A minibinder and its mutants against an LLM class flavin-dependent oxidoreductase

A methionine projected from a helix of the target, an LLM class flavin-dependent oxidoreductase, offering a flexible, nonpolar side chain to a binding partner. That helix and a nearby beta strand formed most of the site for a 69-residue minibinder. All structures and binding outcomes described here were computed predictions, and none came from an experiment.

Target sequence: MGIHALGYVAETRERAVEEFYPGYAASFTKIGRERGWPPITRDHFESQIGPTGALVIGDVEEVAEKVLRHSEALGGLSRFSFQLDVAGLTHEQLMNAIDLLGNKVSPIVNKKLS

Starting binder sequence: MKVYAYKEGHYVVIRREGKHRRKVDKFKFKEPLDVSIYDEGDKALIIIEVFLKDPKNSISIVKYVDLNN

Backbone model:
């Protein structure tokens, strides 16, 4: 059983939000206009980052904690998939996020689930 | 543009070959991993799967690469 989430990790929560939000808002406002949804706002985005929200965005510790929280809520999971490409991130931002996910987030999750 | 993605031991290698230059990104991961790439026409889909201590559990990273640039 697995989860597929929009996610992003940066050195700090503030960087993760500032780097991810503009592209996220642009993409989802465009999609929402076609479907009759209201425009994406910063307040809505920040509510989705919260403990019960769908977005997995933050620093290493926050992202690891949210992966673990989702695993517990679903009675354990076999795969947690991060989709990084929806927010128009630069190549450097994406490479840094991949490095953080694989080298810092993964070991924390692994330690807690072991 | 052509994109290659593969593993070399504990390394993930993403190589992009464009009109005027070649870029290679290489990451070493502590955990066991697998790398897959799928051609979807004007985009390539790269999946990096990082396996946890119980190999039934993994964290996957999904990335699209635009092949038209």
């Amino acid at each position: 059983m697995g989860i597929h989430a929009l996610g992003y990790v940066a050195e700090t929560r503030e960087r993760a939000v500032e780097e991810f939000y503009p592209g996220y808002a642009a993409s989802f406002t465009k999609i929402g206009r076609e479907r009759g949804w209201p425009p994406i706002t910063r307040d809505h985005f920040e509510s989705q980052i919260g403990p019960t929200g769908a977005l997995v965005i933050g620093d290493v510790e926050e992202v690891a904690e949210k992966v673990l929280r989702h695993s517990e809520a679903l009675g354990g999971l076999s795969r947690f998939s991060f989709q990084l490409d929806v927010a128009g991130l630069t190549h450097e931002q994406l490479m840094n996020a991949i490095d953080l996910l694989g080298n810092k987030v993964s070991p924390i999750v692994n330690k807690k689930l072991s | 543009m052509k994109v290659y993605a593969y593993k070399e031991g504990h390394y993930v290698v993403i190589r992009r070959e464009g009109k005027h230059r070649r870029k290679v990104d290489k990451f070493k991961f502590k955990e066991p991993l697998d790398v897959s790439i799928y051609d979807e026409g004007d985009k390539a889909l790269i999946i990096i799967e990082v396996f946890l201590k119980d190999p039934k559990n993994s964290i996957s990273i999904v990335k699209y690469v635009d092949l038209n640039n």

In the starting model, the methionine, Met95, lay against binder residues Asp25, Phe27 and Lys63. The binder's sixth strand ran alongside target residues Ser78 to Leu84, joined to them by backbone hydrogen bonds from Ser58, Ser60 and Val62. Between those binder residues, Ile59 and Ile61 met a largely hydrophobic surface. Each mutant was made from, and compared with, the best design so far, called the template.

Mutant 1. E49Y, in the binder's fifth strand, left predicted affinity about the same. Glu49 had formed a salt bridge with target Arg79, whereas the neutral tyrosine found no lasting partner. Binder Ser60 also lost its hydrogen bond to Arg79, while binder Asn57 settled against target Ser78. The charge pair may have been worth little, as is common where water competes for both partners. The template was kept.

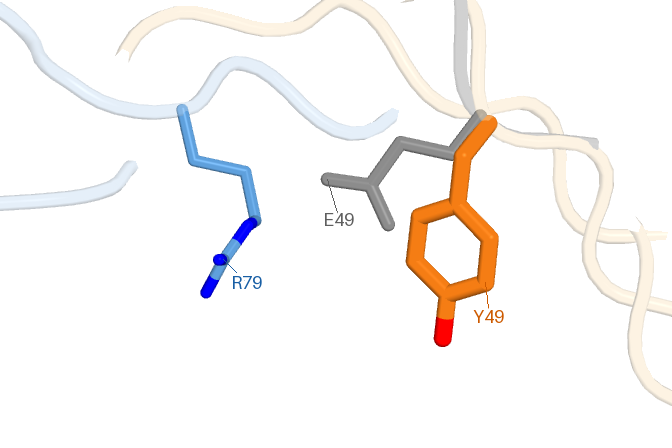
E49Y is shown near target Arg79, with the old side chain in gray, the new one in orange and the target residue in blue. Here and below, any dashes link polar atoms that lie close in one sampled model; some don't hold up in repeat predictions, and the text doesn't count them.

Mutant 2. K30R, in the loop after the binder's third strand, made no appreciable difference to predicted binding. Lysine and arginine both only grazed target Asn103, so the exchange preserved a positive charge at the margin of the site. A contact appeared between binder Lys53 and target Ser114, but the mutation was not carried forward.

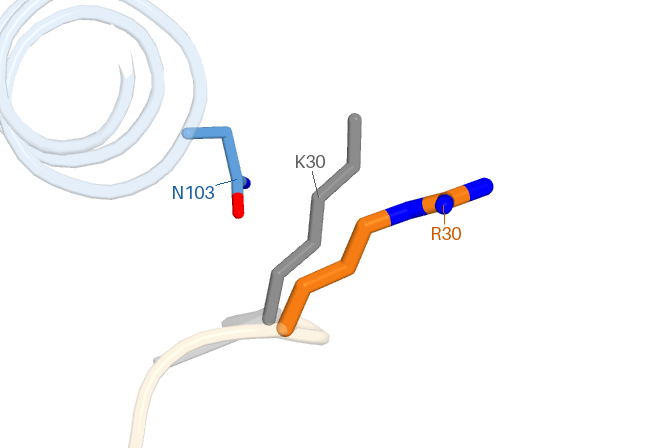
K30R is shown with target Asn103.

Mutant 3. With Y64K, in the binder's sixth strand, the modelled interface neither improved nor deteriorated. Tyr64 had rested against target Asp85 and made a backbone hydrogen bond to it. Lysine kept only the hydrogen bond and formed no salt bridge, a reminder that neighboring opposite charges need not pair. Tyr64 stayed.

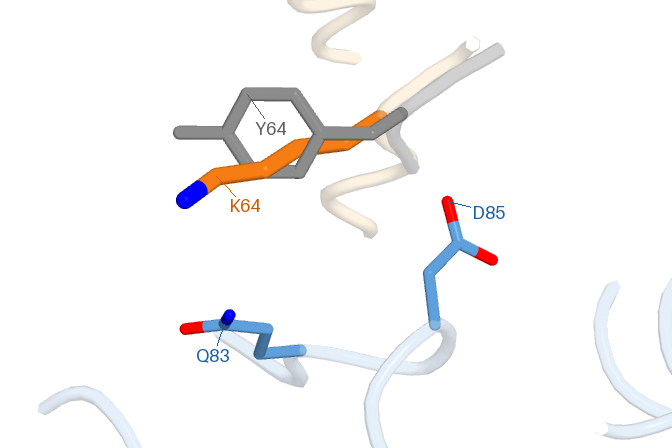
Y64K is shown with target Gln83 and Asp85.

Mutant 4. K53R, in the loop between the binder's fifth and sixth strands, was predicted to leave binding much as it was. Both residues made a backbone hydrogen bond to target Asn110, and arginine also leaned against that residue. The added contact apparently counted for little, and the template retained lysine.

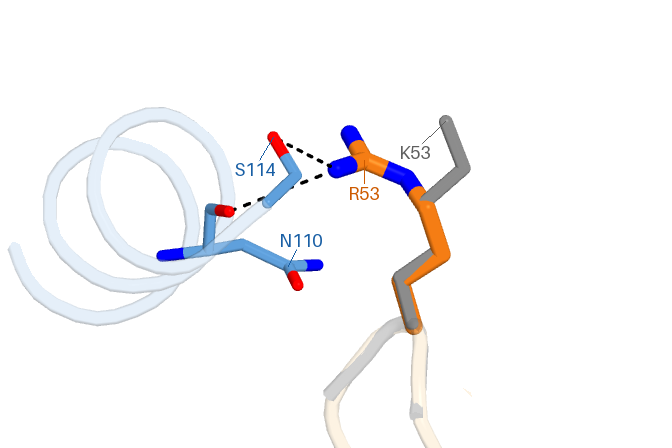
K53R is shown with target Asn110 and Ser114.

Mutant 5. N57G, just before the binder's sixth strand, brought neither a predicted gain nor a loss. Asn57 had only brushed target Leu77 and Ser78, and glycine did likewise, while binder Phe51 gained a backbone hydrogen bond to target Asn110. The loop seemed to tolerate glycine's extra flexibility. The template did not change.

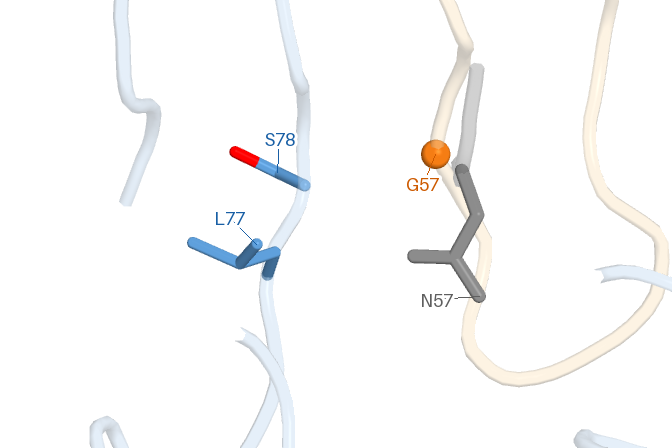
N57G is shown with target Leu77 and Ser78.

Mutant 6. Predicted affinity held steady with I47G, in the binder's fifth strand. Ile47 had made glancing contact with target Arg79, and glycine made no consistent contact, so little interface was given up. Glycine generally destabilizes beta strands, but no such cost was evident in this comparison. Ile47 remained in the template.

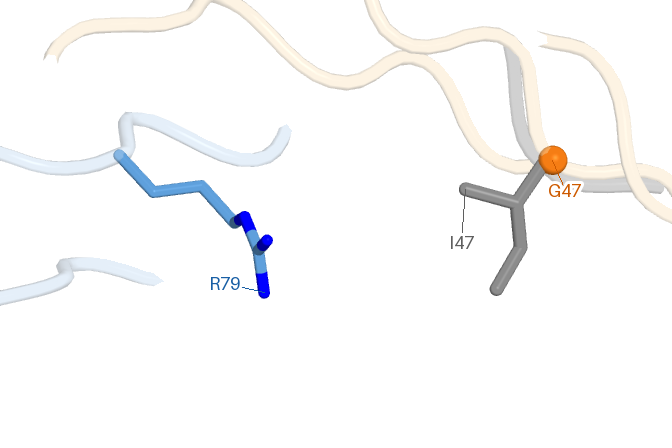
I47G is shown with target Arg79.

Mutant 7. F29Y, just after the binder's third strand, decreased predicted affinity. Phe29 had lain against Gly102 and Asn103 on the target helix, where glycine's lack of a side chain lets a ring approach closely. The mutant could not be placed reliably on the target, so its contacts offered no explanation. One possibility was that the added hydroxyl was crowded, or was buried without a hydrogen-bond partner. The mutation was dropped.

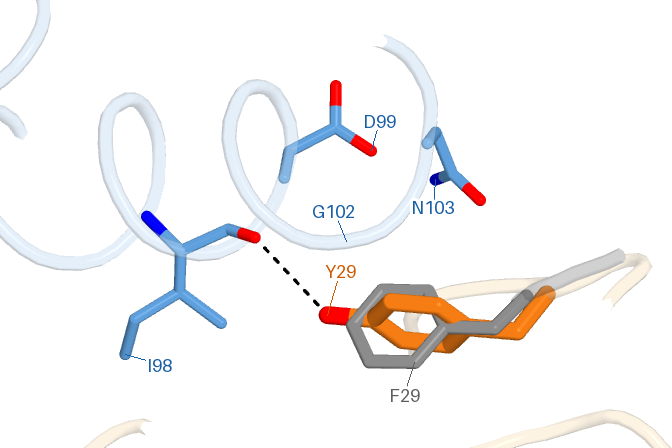
F29Y is shown with target Ile98, Asp99, Gly102 and Asn103.

Mutant 8. E49F, in the binder's fifth strand, was expected to have little effect on affinity. The salt bridge to target Arg79 gave way to a faint contact from the ring, and binder Ser60 lost both its hydrogen bond and its packing with that arginine. Together with E49Y, this suggested that the salt bridge was dispensable and that an aromatic ring offered no advantage. Glu49 was retained.

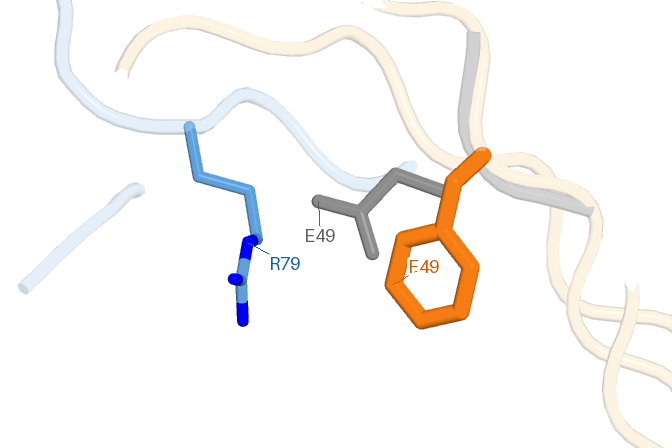
E49F is shown with target Arg79.

Mutant 9. F29A, in the loop following the binder's third strand, produced a large predicted loss. It removed the ring that had covered target Gly102 and Asn103, and no dependable bound arrangement emerged. A methyl group probably could not reach across the space that phenylalanine filled. Since tyrosine had also fared worse, though less severely, the position seemed to need both bulk and a nonpolar tip. Phe29 stayed.

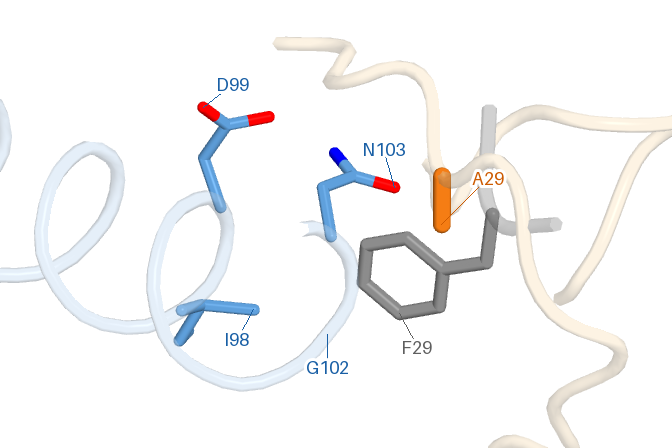
F29A is shown with target Ile98, Asp99, Gly102 and Asn103.

Mutant 10. F27I, in the binder's third strand, increased predicted affinity. Phe27 had contacted target Met95 and Asp99; isoleucine kept both and also reached Ile98. Elsewhere, binder Ile14 met Met95, and binder Lys30 gained a backbone hydrogen bond to target Asn103 as Phe29 drew away from that residue. The smaller, branched side chain may have let the binder's sheet nestle more closely against the helix. This mutant became the template.

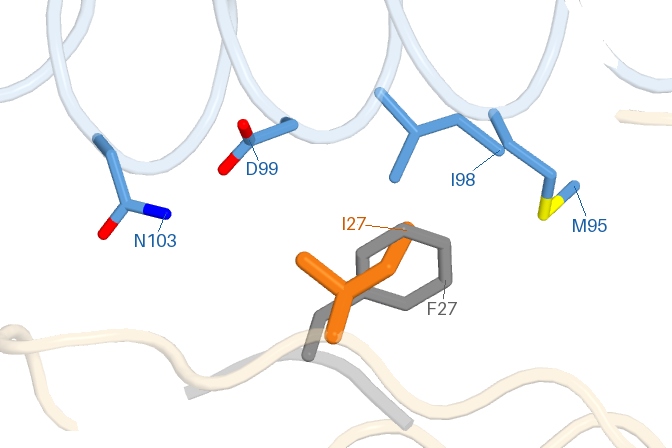
F27I is shown with target Met95, Ile98, Asp99 and Asn103.

Mutant 11. S60H, in the binder's sixth strand, gave a modelled interface on a par with the template's. Like serine, histidine lay against target Arg79 and Ser81 and paired through its backbone with Phe80 and Phe82. The salt bridge from binder Glu49 to Arg79 disappeared, again with no evident net cost. Main-chain pairing probably mattered more here than the choice between these side chains, and serine was kept.

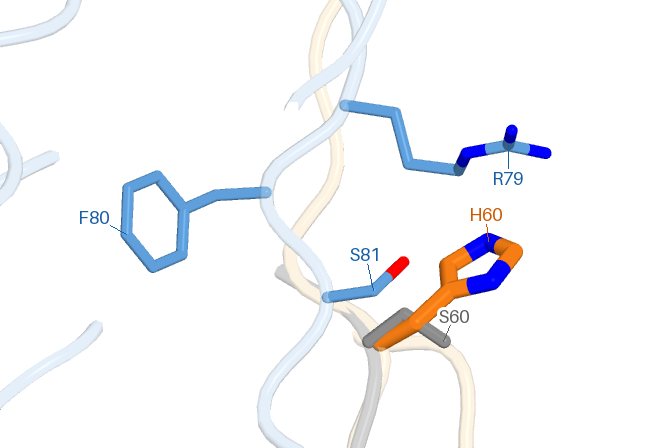
S60H is shown with target Arg79, Phe80 and Ser81.

Mutant 12. V62R, farther along the binder's sixth strand, was predicted to boost binding. Arginine preserved valine's backbone hydrogen bonds with target Phe82 and Leu84 and added packing against Gln83. No salt bridge appeared, so the benefit plausibly came from reach: a long side chain can lie across a neighboring strand where a short one cannot. V62R joined F27I in the template.

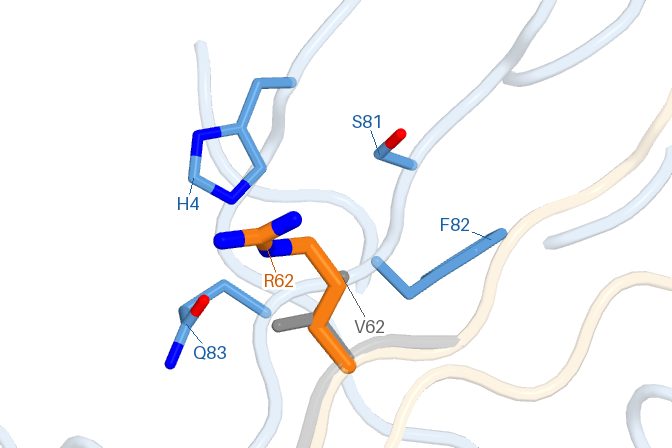
V62R is shown with target His4, Ser81, Phe82 and Gln83.

Mutant 13. After D25E, in the binder's third strand, predicted affinity was essentially unchanged. Glutamate reproduced aspartate's hydrogen bond to target His91 and its contact with Met95. Either length of acidic side chain could apparently present a carboxylate to the histidine, and the extra methylene found no new partner. The template kept Asp25.

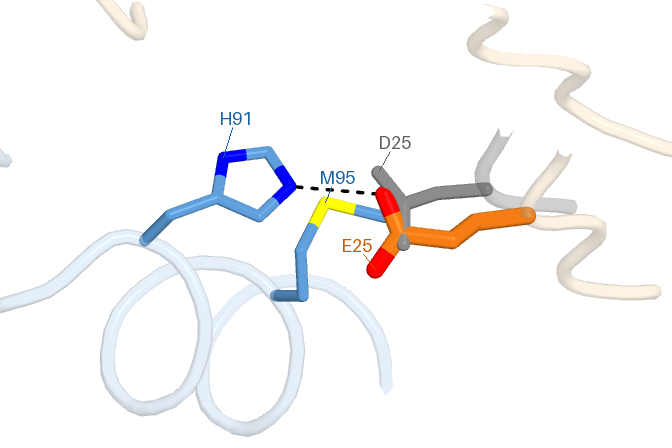
D25E is shown with target His91 and Met95.

Mutant 14. K53E, a charge reversal in the loop before the binder's sixth strand, was neutral for predicted binding. The backbone hydrogen bond to target Asn110 survived. Lysine, arginine and glutamate had now all served about equally, as would be expected of a residue that contributes through its main chain. The mutation was not adopted.

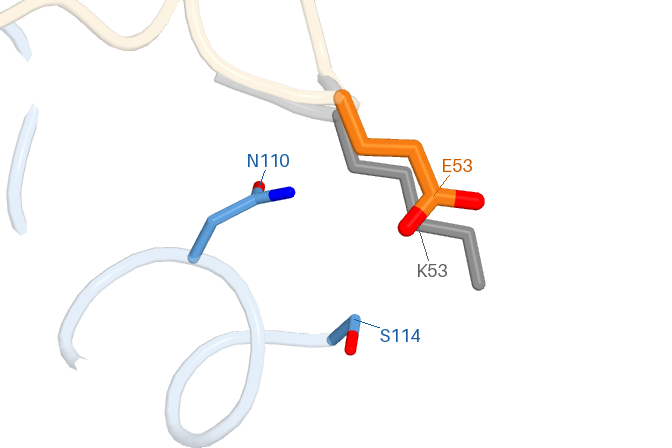
K53E is shown with target Asn110 and Ser114.

Mutant 15. With V50H, in the binder's fifth strand, the modelled interface deteriorated sharply. Val50 had only skimmed target Gly102 and Ser106, and the mutant's placement was too uncertain for new contacts to be read. A wider, polar imidazole may have fitted poorly between sheet and helix, or disturbed the binder's own packing. Sparse contact with the target was thus no guarantee of a tolerant position. Val50 stayed.

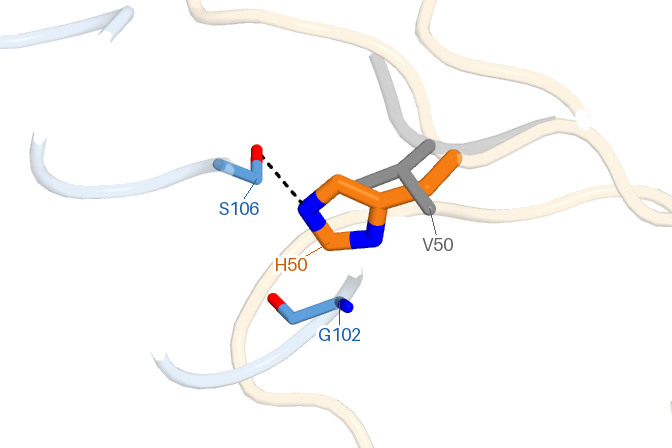
V50H is shown with target Gly102 and Ser106.

Mutant 16. K63Y, in the binder's sixth strand, was expected to enhance affinity greatly. In the template, Lys63 had rested on target Leu94, whereas tyrosine spread across Leu94, Met95 and Ile98. Its ring probably covered this hydrophobic patch better than a slender chain with a charged tip could. The predicted gain came despite the loss of backbone hydrogen bonds from binder Lys30 to target Asn103 and from binder Tyr64 to target Asp85. The mutation was added to the template.

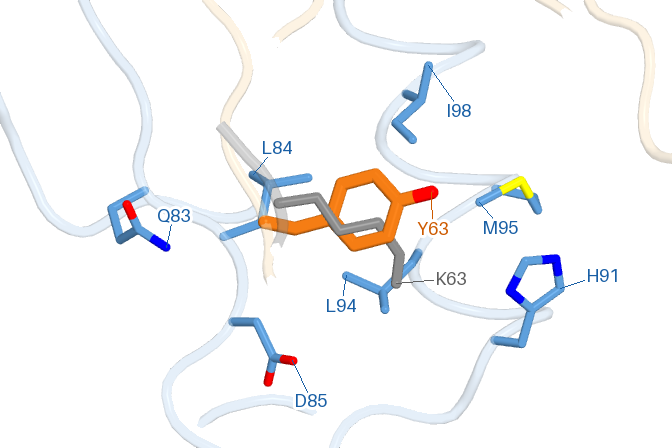
K63Y is shown with target residues including Leu94, Met95 and Ile98.

Mutant 17. V50I, in the binder's fifth strand, left predicted affinity about level. Isoleucine kept valine's light contacts with target Gly102 and Ser106 and just reached Leu101. Binder Phe29 meanwhile traded a contact with target Ile98 for one with Asn103. Set beside V50H, this suggested room for modest growth if the side chain stayed aliphatic. The template was left as it was.

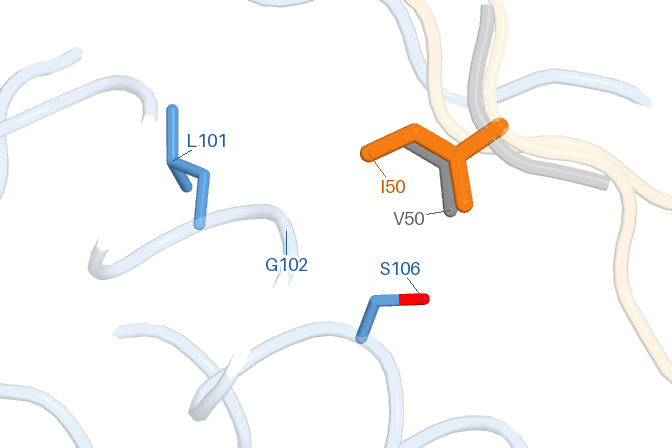
V50I is shown with target Leu101, Gly102 and Ser106.

The best design overall was mutant 16, which carried F27I, V62R and K63Y. It showed a large predicted gain over the starting binder, and its interface was modelled with confidence.

Final binder sequence: MKVYAYKEGHYVVIRREGKHRRKVDKIKFKEPLDVSIYDEGDKALIIIEVFLKDPKNSISIRYYVDLNN

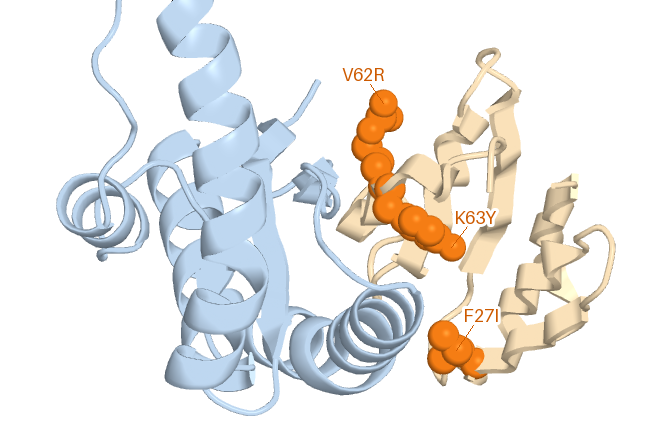
The final complex is shown with the target in pale blue, the binder in pale orange and the side chains from F27I, V62R and K63Y as orange spheres.

Against this target, the predictions favored a binder that paired with the exposed strand and covered the adjoining helix with hydrophobic side chains. Binder positions 58, 60 and 62 supplied the backbone pairing. Between them, Ile59 met target Phe82, Ser106 and Val109, and Ile61 met target Leu84, Ile98 and Leu101, although neither isoleucine was tested by mutation. Arginine was preferred to valine at position 62, but its packing on target Gln83 did not persist in the final model, leaving the reason uncertain.

Around target Met95 and Ile98, the predictions favored a branched aliphatic residue, isoleucine, at binder position 27 and an aromatic one, tyrosine, at 63. Opposite target Gly102, they favored phenylalanine at 29 and valine or isoleucine at 50. The changes to avoid lay in that same region: removing the ring at 29, adding a hydroxyl to it, or placing histidine at 50. Either acidic residue served at binder position 25, and the mutations tried at 30, 47, 49, 53, 57, 60 and 64 made little difference. Predicted binding appeared to depend more on well-fitted nonpolar contact along the helix than on charges around the rim.